# A nanobody against a YlmC/YmxH family sporulation protein

The target was a YlmC/YmxH family sporulation protein from Bacillota.

Target sequence: MLLSELAEKEIVNLHDGAKLGTMGESDIRINDQGGIEAIIVSPRANHVWFLAKNSNRENENIVIPWQAVKKIGNEVIIVDIDIPSL

Starting nanobody, numbered sequentially along the chain: AVQLQASGGGFVQPGGSLRLSCAASGFKHSILVMGWFRQAPGKEREFVSYIWVSSGSTYYEDSVKGRFTISRDNSKNTVYLQMNSLRAEDTATYYCAALVGGRLGRNYEYWDYWGQGTQVTVSS

Predicted complex (target, then binder):
């Protein structure tokens, strides 16, 4: 499976049924062994490296551990994550 | 039982150093991020630093940048906070926290796993 084929798939959380956006709108964190550690879901509008230090937004990132991915389907990626909320 | 055991606090003079430790045990899921917060009497718990456990990527609150260093020893499931050039304003109870997934940020309410805290007192 190509990374570009993942980009169009929508991330759906089995735990609460929420749609978390698409893989193409997300970032991927790679661990020190070259494996995928997490999917990073955040608003990406107007993010550039020059402005990154000033874009520290408290509510912006949802971190999905790669182990929470349950199925990669044709149109969706199913994850199962409890997103703690207050 | 899930536990975060913080230790290493104490009494120190301004300009001194302390090293805090936080050992994690009993987690069923891999911990992604561990961090430190602090709370002075009468104030809200404020963010200090966090580290991505696997990659070692770090983030610091501006007021501690250059003085504090977070690190990890994954063989012991432990993170450390090396605190140098301590000031009276660093006096607080220091808490460690862990994130296994969900929201990540400086808001202490995002972090569901907490240690008991260890006291750091900086006074002449």
């Amino acid at each position: 499976m190509l990374l570009s084929e993942l980009a169009e798939k929508e991330i759906v959380n089995l735990h609460d049924g929420a749609k978390l956006g698409t893989m193409g709108e997300s970032d991927i964190r790679i661990n020190d062994q070259g494996g995928i550690e997490a999917i990073i879901v955040s608003p990406r509008a107007n993010h550039v490296w020059f402005l990154a230090k000033n874009s520290n937004r408290e509510n912006e990132n949802i971190v999905i551990p790669w182990q929470a991915v349950k199925k990669i389907g044709n149109e969706v990626i199913i994850v199962d994550i409890d997103i703690p909320s207050l | 039982a899930v536990q975060l055991q913080a230790s290493g606090g104490g009494f120190v003079q301004p300009g001194g150093s302390l090293r805090l430790s936080c050992a994690a045990s009993g987690f069923k899921h891999s911990i992604l991020v561990m961090g430190w917060f602090r709370q002075a009497p009468g104030k809200e718990r404020e963010f200090v630093s966090y580290i991505w456990v696997s990659s070692g990527s770090t983030y610091y609150e501006d007021s501690v940048k250059g003085r504090f260093t977070i690190s990890r020893d994954n063989s012991k499931n432990t993170v450390y906070l090396q605190m140098n050039s301590l000031r009276a304003e660093d006096t607080a109870t220091y808490y460690c926290a862990a994130l296994v997934g969900g929201r990540l940020g400086r808001n202490y309410e995002y972090w569901d796993y907490w240690g008991q805290g260890t006291q750091v007192t900086v006074s002449s």

All structures and effects on binding described here were computed, and none was measured at the bench.

## The CDR3 loop

We begin with G101F, which was predicted to be very harmful. In the parent sequence, meaning the best design so far, this CDR3 glycine just grazed target V63, P65 and I81. With phenylalanine, the nanobody could not be placed reliably, perhaps because the ring lacked room.

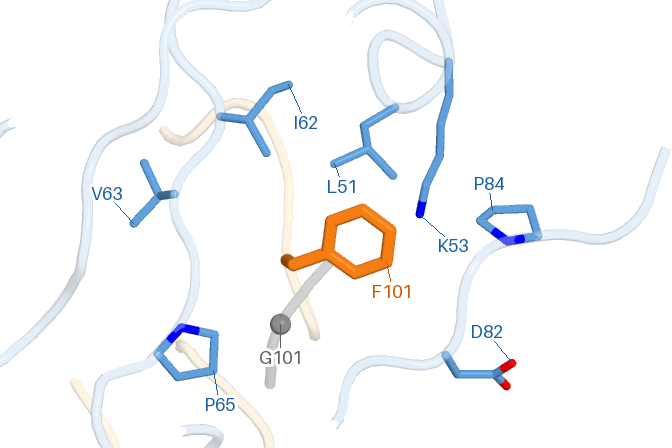
G101F near target V63, P65 and D82, with the old residue gray, the new one orange and target residues blue. Dashes in these pictures mark polar contacts in a single prediction; the text counts only contacts that most of the models share.

G101Y+E109Y was also far inferior by the score, and its placement was again uncertain. Binder E109 had made no lasting contact, so suspicion fell on another large ring at 101, though this mutant did not separate the mutations.

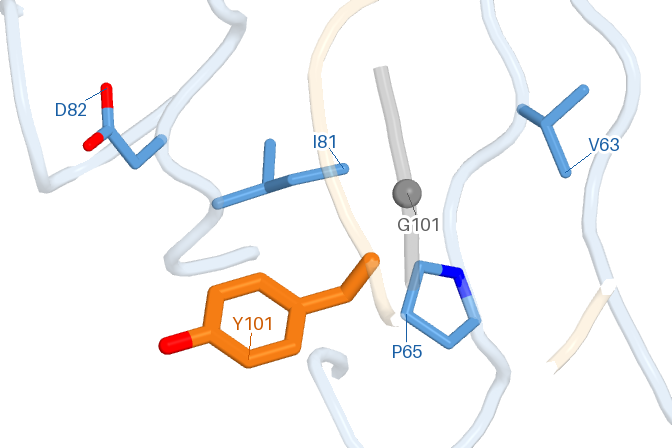
G101Y laid onto the parent's pose, beside target V63, P65, I81 and D82.

E109R was predicted to be harmless, but offered no advantage and was not kept. Neither side chain held on to the target. Elsewhere, binder R103 gained a hydrogen bond to the backbone of target P84, and binder Y110 settled against target L86.

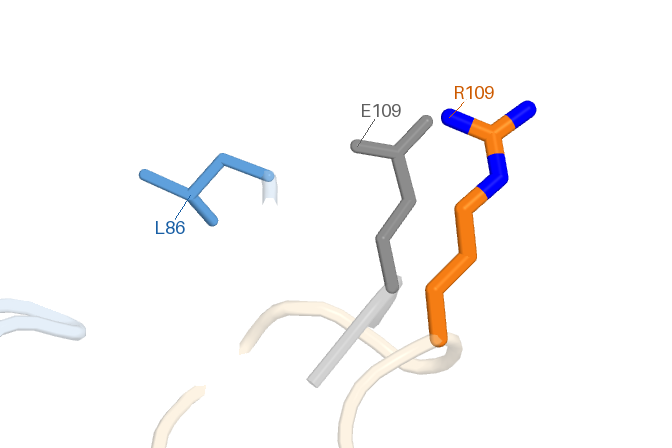
E109R with target L86.

For E109V, the predicted effect was neutral. Valine found no steady partner either, although the same R103 bond appeared. Position 109 seemed to tolerate quite different chemistries, and the parent sequence stayed.

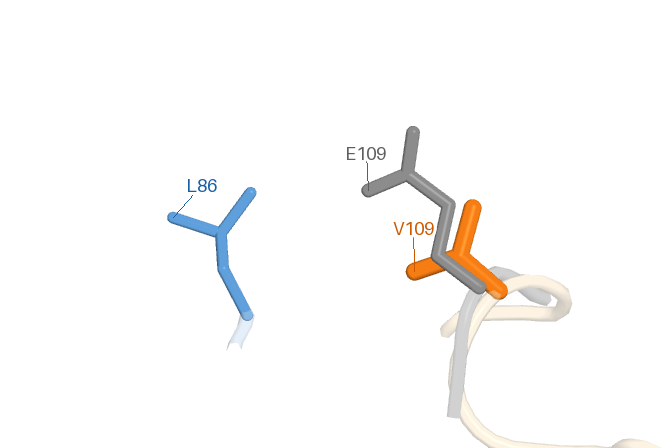
E109V with target L86.

R106N+D112N was far superior by the score and became the parent sequence. Binder R106 had only brushed target E58, whereas N106 made a backbone hydrogen bond to target N59. Position 112 gave up a glancing contact with target P84.

Binder R103 also bonded to the backbones of target E60 and P84, and binder S54 met target N31, while binder L104 left target V63. The loop may have reseated itself, but neither mutation could be credited alone.

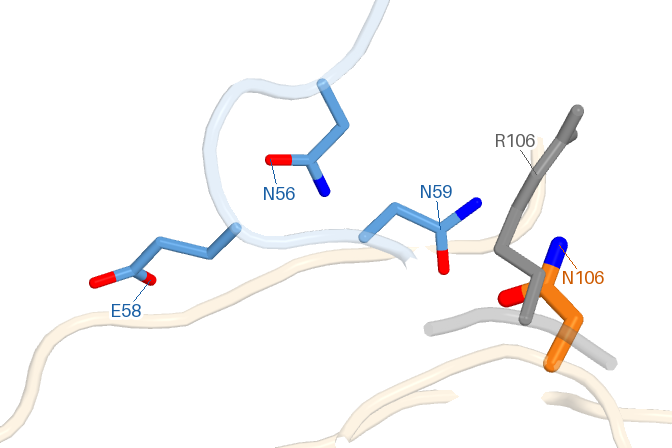
R106N beside target N56, E58 and N59.

On this new background, E109R was predicted to be helpful and was carried forward. Position 109 still had no steady partner, so contacts did not explain the gain. A positive charge might suit this rather acidic site, but only in some backgrounds, given the earlier neutral result.

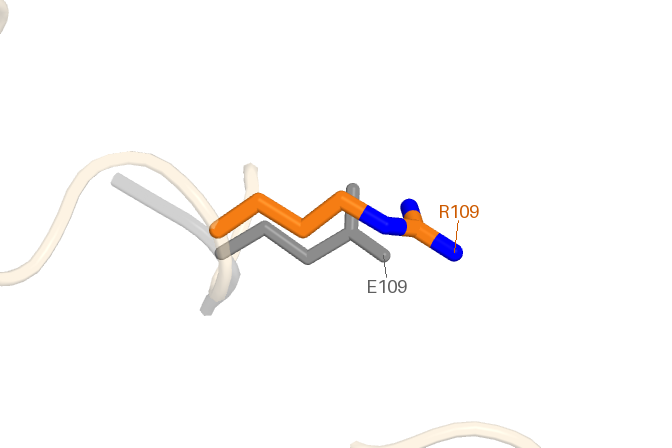
E109R, with no target residue near enough to draw.

## CDR2 and its CDR3 neighbors

Y59S was predicted to be harmless and was not retained. The CDR2 tyrosine had rested against target N56, and serine let that contact go, suggesting that it contributed little.

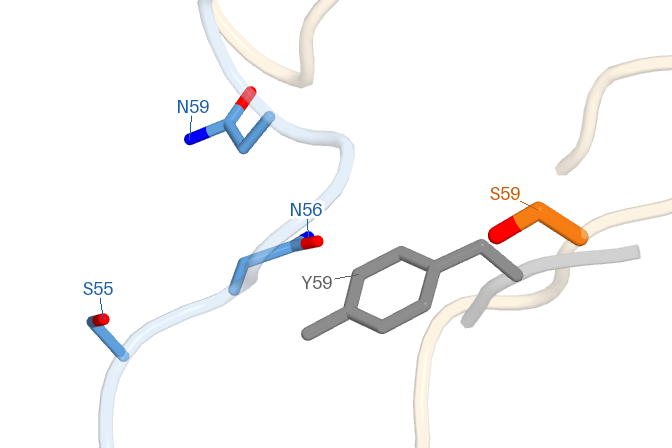
Y59S near target S55, N56 and N59.

The predicted effect of Y108P was positive, and it joined the parent sequence. Neither residue engaged the target steadily. However, binder R109 now hydrogen-bonded to the backbones of target S85 and L86, and binder Y50 to target E58, while binder Y110 lost its bond to target E60. Proline restricts the backbone, so it may have helped by positioning its neighbors.

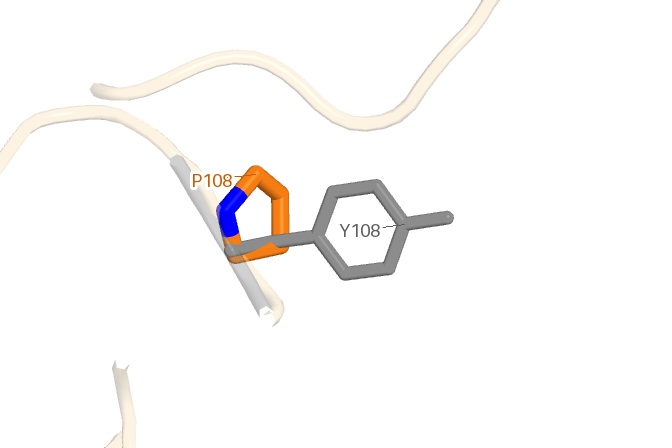
Y108P, with no target residue within drawing range.

S54Q was inferior by the score. The serine had hydrogen-bonded to the backbone of target D32; the longer glutamine instead lay against target N31 and E37. That packing, even with binder W52 reaching target I40, apparently did not make up for the lost bond.

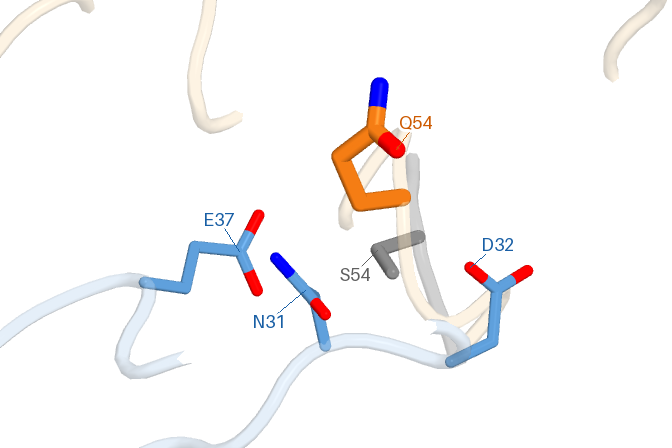
S54Q among target N31, D32 and E37.

L99N was predicted to be strongly harmful. Leucine had packed against target V63, and asparagine kept no steady contact. Binder Y50 also lost its bonds to target N56 and E58, although binder W52 and S57 gained contacts. Removing a hydrophobic partner for the valine probably unsettled the wider interface.

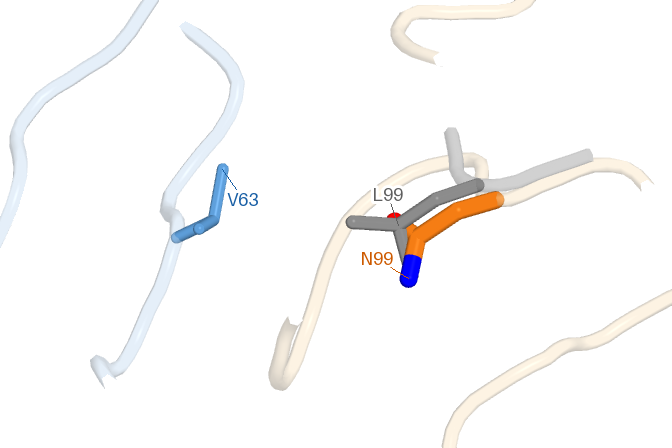
L99N beside target V63.

## Around the target's E60–V63 strand and D32 loop

S54G+L104F had a large negative predicted effect. Glycine still bonded to the backbone of target D32. Binder L104 had leaned on target E58 and paired with the backbones of target E60 and N61; phenylalanine kept only the N61 pairing and packed against target V63. Binder Y50 and R103 lost contacts too. This mutant alone could not apportion the blame.

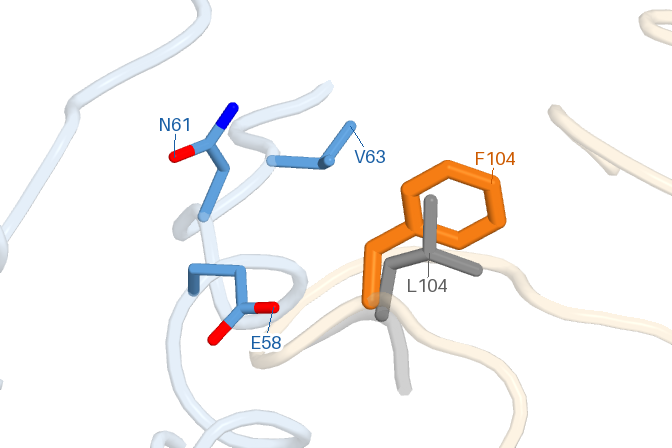
L104F with target E58, N61 and V63.

G102F was far inferior by the score. The backbone bond to target V63 survived, and the ring added packing against target P65, I81 and D82. But binder R103 lost its bond to the backbone of target E60 and its packing against target L86, and binder Y50 released target E58. Accommodating the ring seemingly cost more than it offered.

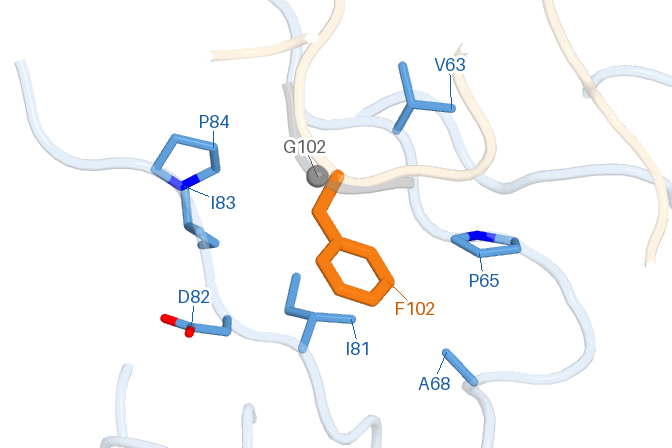
G102F near target V63, P65, I81 and D82.

G105R was predicted to be very harmful. Glycine had skimmed target N59 and E60, and with arginine no dependable binding arrangement emerged. Despite the acidic neighbor, this position may need glycine's small size or backbone freedom.

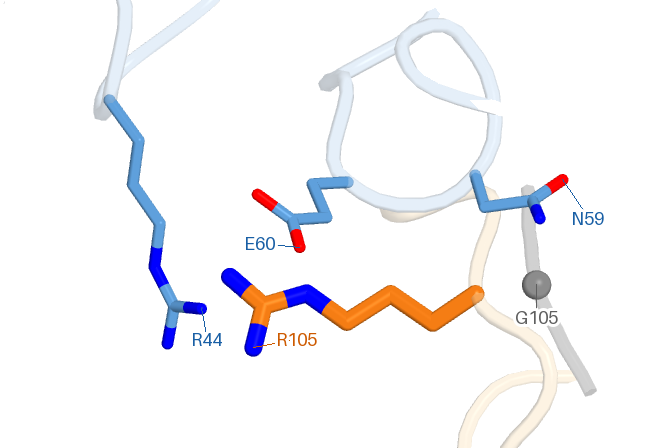
G105R near target R44, N59 and E60.

For L104V+N106R, the predicted effect was strongly negative. In the parent sequence, these positions had made backbone bonds along target N59, E60 and N61; the mutant could not be positioned with confidence. Either the branched valine or the returning arginine might have disturbed that stretch.

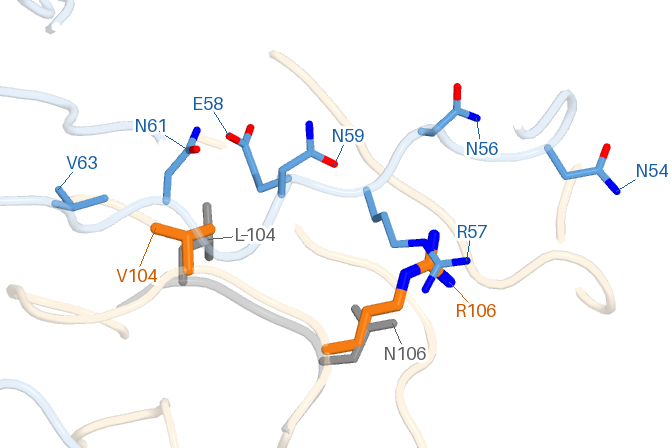
L104V+N106R near target E58, N59, N61 and V63.

S54G by itself was predicted to be harmless, leaving the parent sequence unchanged. Glycine used its own backbone to preserve the bond to target D32, which glutamine had lost. Binder S57 gained a bond to target R29, and binder R72 a salt bridge to target D32. This pointed to L104F as the likelier problem in S54G+L104F.

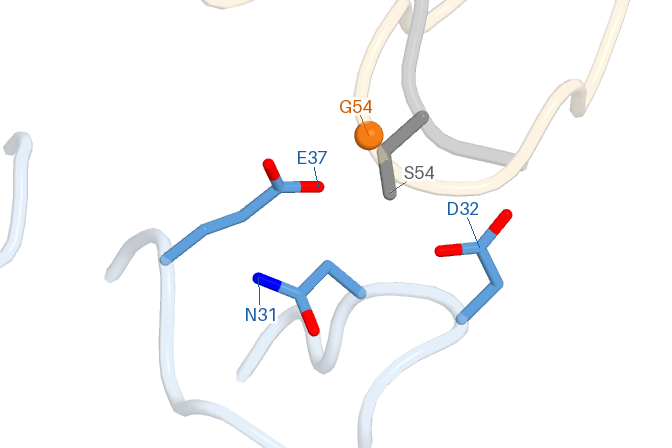
S54G among target N31, D32 and E37.

G101H was inferior by the score. Histidine turned glycine's faint contacts with target P65 and I81 into real packing, yet that did not pay. The penalty was smaller than with the larger rings on the starting sequence, consistent with limited room here.

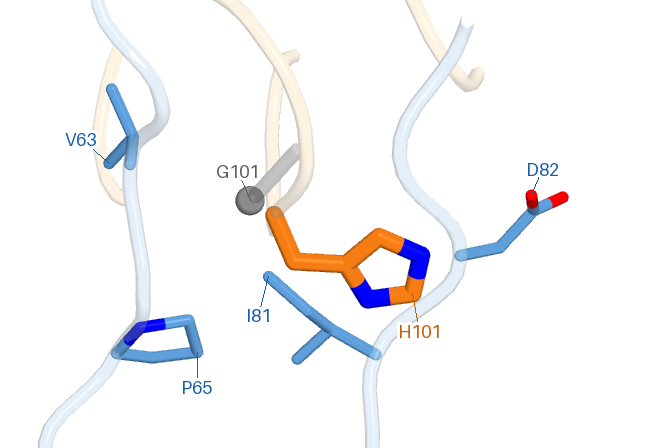
G101H beside target V63, P65, I81 and D82.

L104V alone was predicted to be harmful. Valine preserved the backbone pairing with target E60 and N61, but packed against target V63 instead of E58, and binder Y50 lost its bond to that glutamate. The loss was milder than for L104V+N106R, suggesting that arginine at 106 had added to the damage.

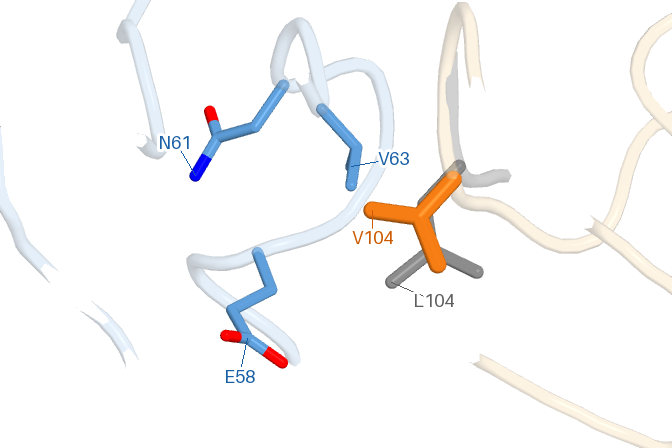
L104V with target E58, N61 and V63.

The predicted effect of L104Q was negative. Glutamine kept the same backbone pairing and replaced leucine's packing against target E58 with a hydrogen bond. An exposed polar bond competes with water, which may explain why it did not substitute for leucine's nonpolar fit.

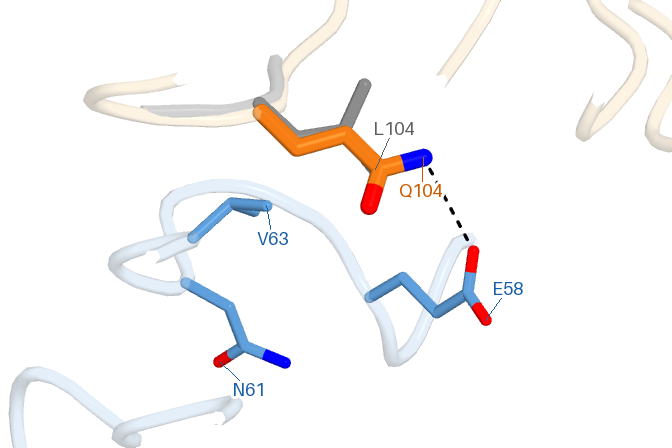
L104Q with target E58, N61 and V63.

## The interface as a whole

The best design carried R106N+Y108P+E109R+D112N. It was far superior to the start by the score, and its interface was predicted with confidence.

Its sequence: AVQLQASGGGFVQPGGSLRLSCAASGFKHSILVMGWFRQAPGKEREFVSYIWVSSGSTYYEDSVKGRFTISRDNSKNTVYLQMNSLRAEDTATYYCAALVGGRLGNNPRYWNYWGQGTQVTVSS

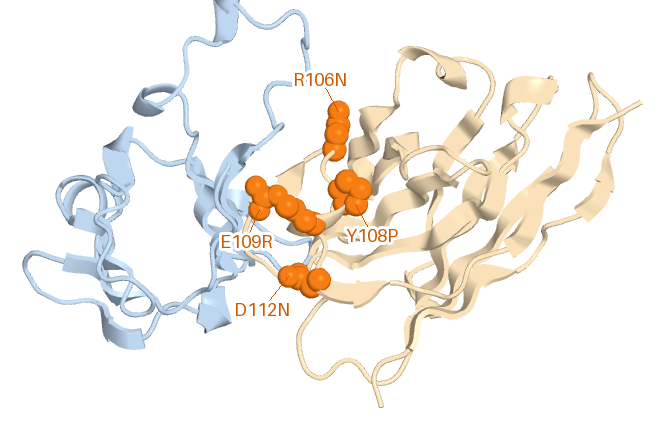
The whole final complex, with the target pale blue, the binder pale orange and side chains that differ from the start as orange spheres.

So what did this target want? The predictions favored a CDR3 whose backbone followed the target, with binder G102 bonded to target V63, binder L104 to target E60 and N61, and binder N106 to target N59. They favored a hydrophobic leucine at 99 against target V63, leucine at 104, and asparagine over arginine at 106. With proline at 108, binder R103 and R109 both bonded to the backbone of the target's P84–L86 tail.

In CDR2, the predictions favored a small residue at 54, serine or glycine, able to bond to the backbone of target D32. Binder Y50 and W52 engaged target E58, binder W52 and S55 met target R29, and binder L32 in CDR1 covered target E37 and P65, though none of these was mutated.

The changes to avoid, by these predictions, were bulky side chains at binder glycines 101, 102 and 105, asparagine at 99, glutamine at 54, and valine, glutamine or probably phenylalanine at 104. Preserving the loop's fit appeared to matter more than adding contacts.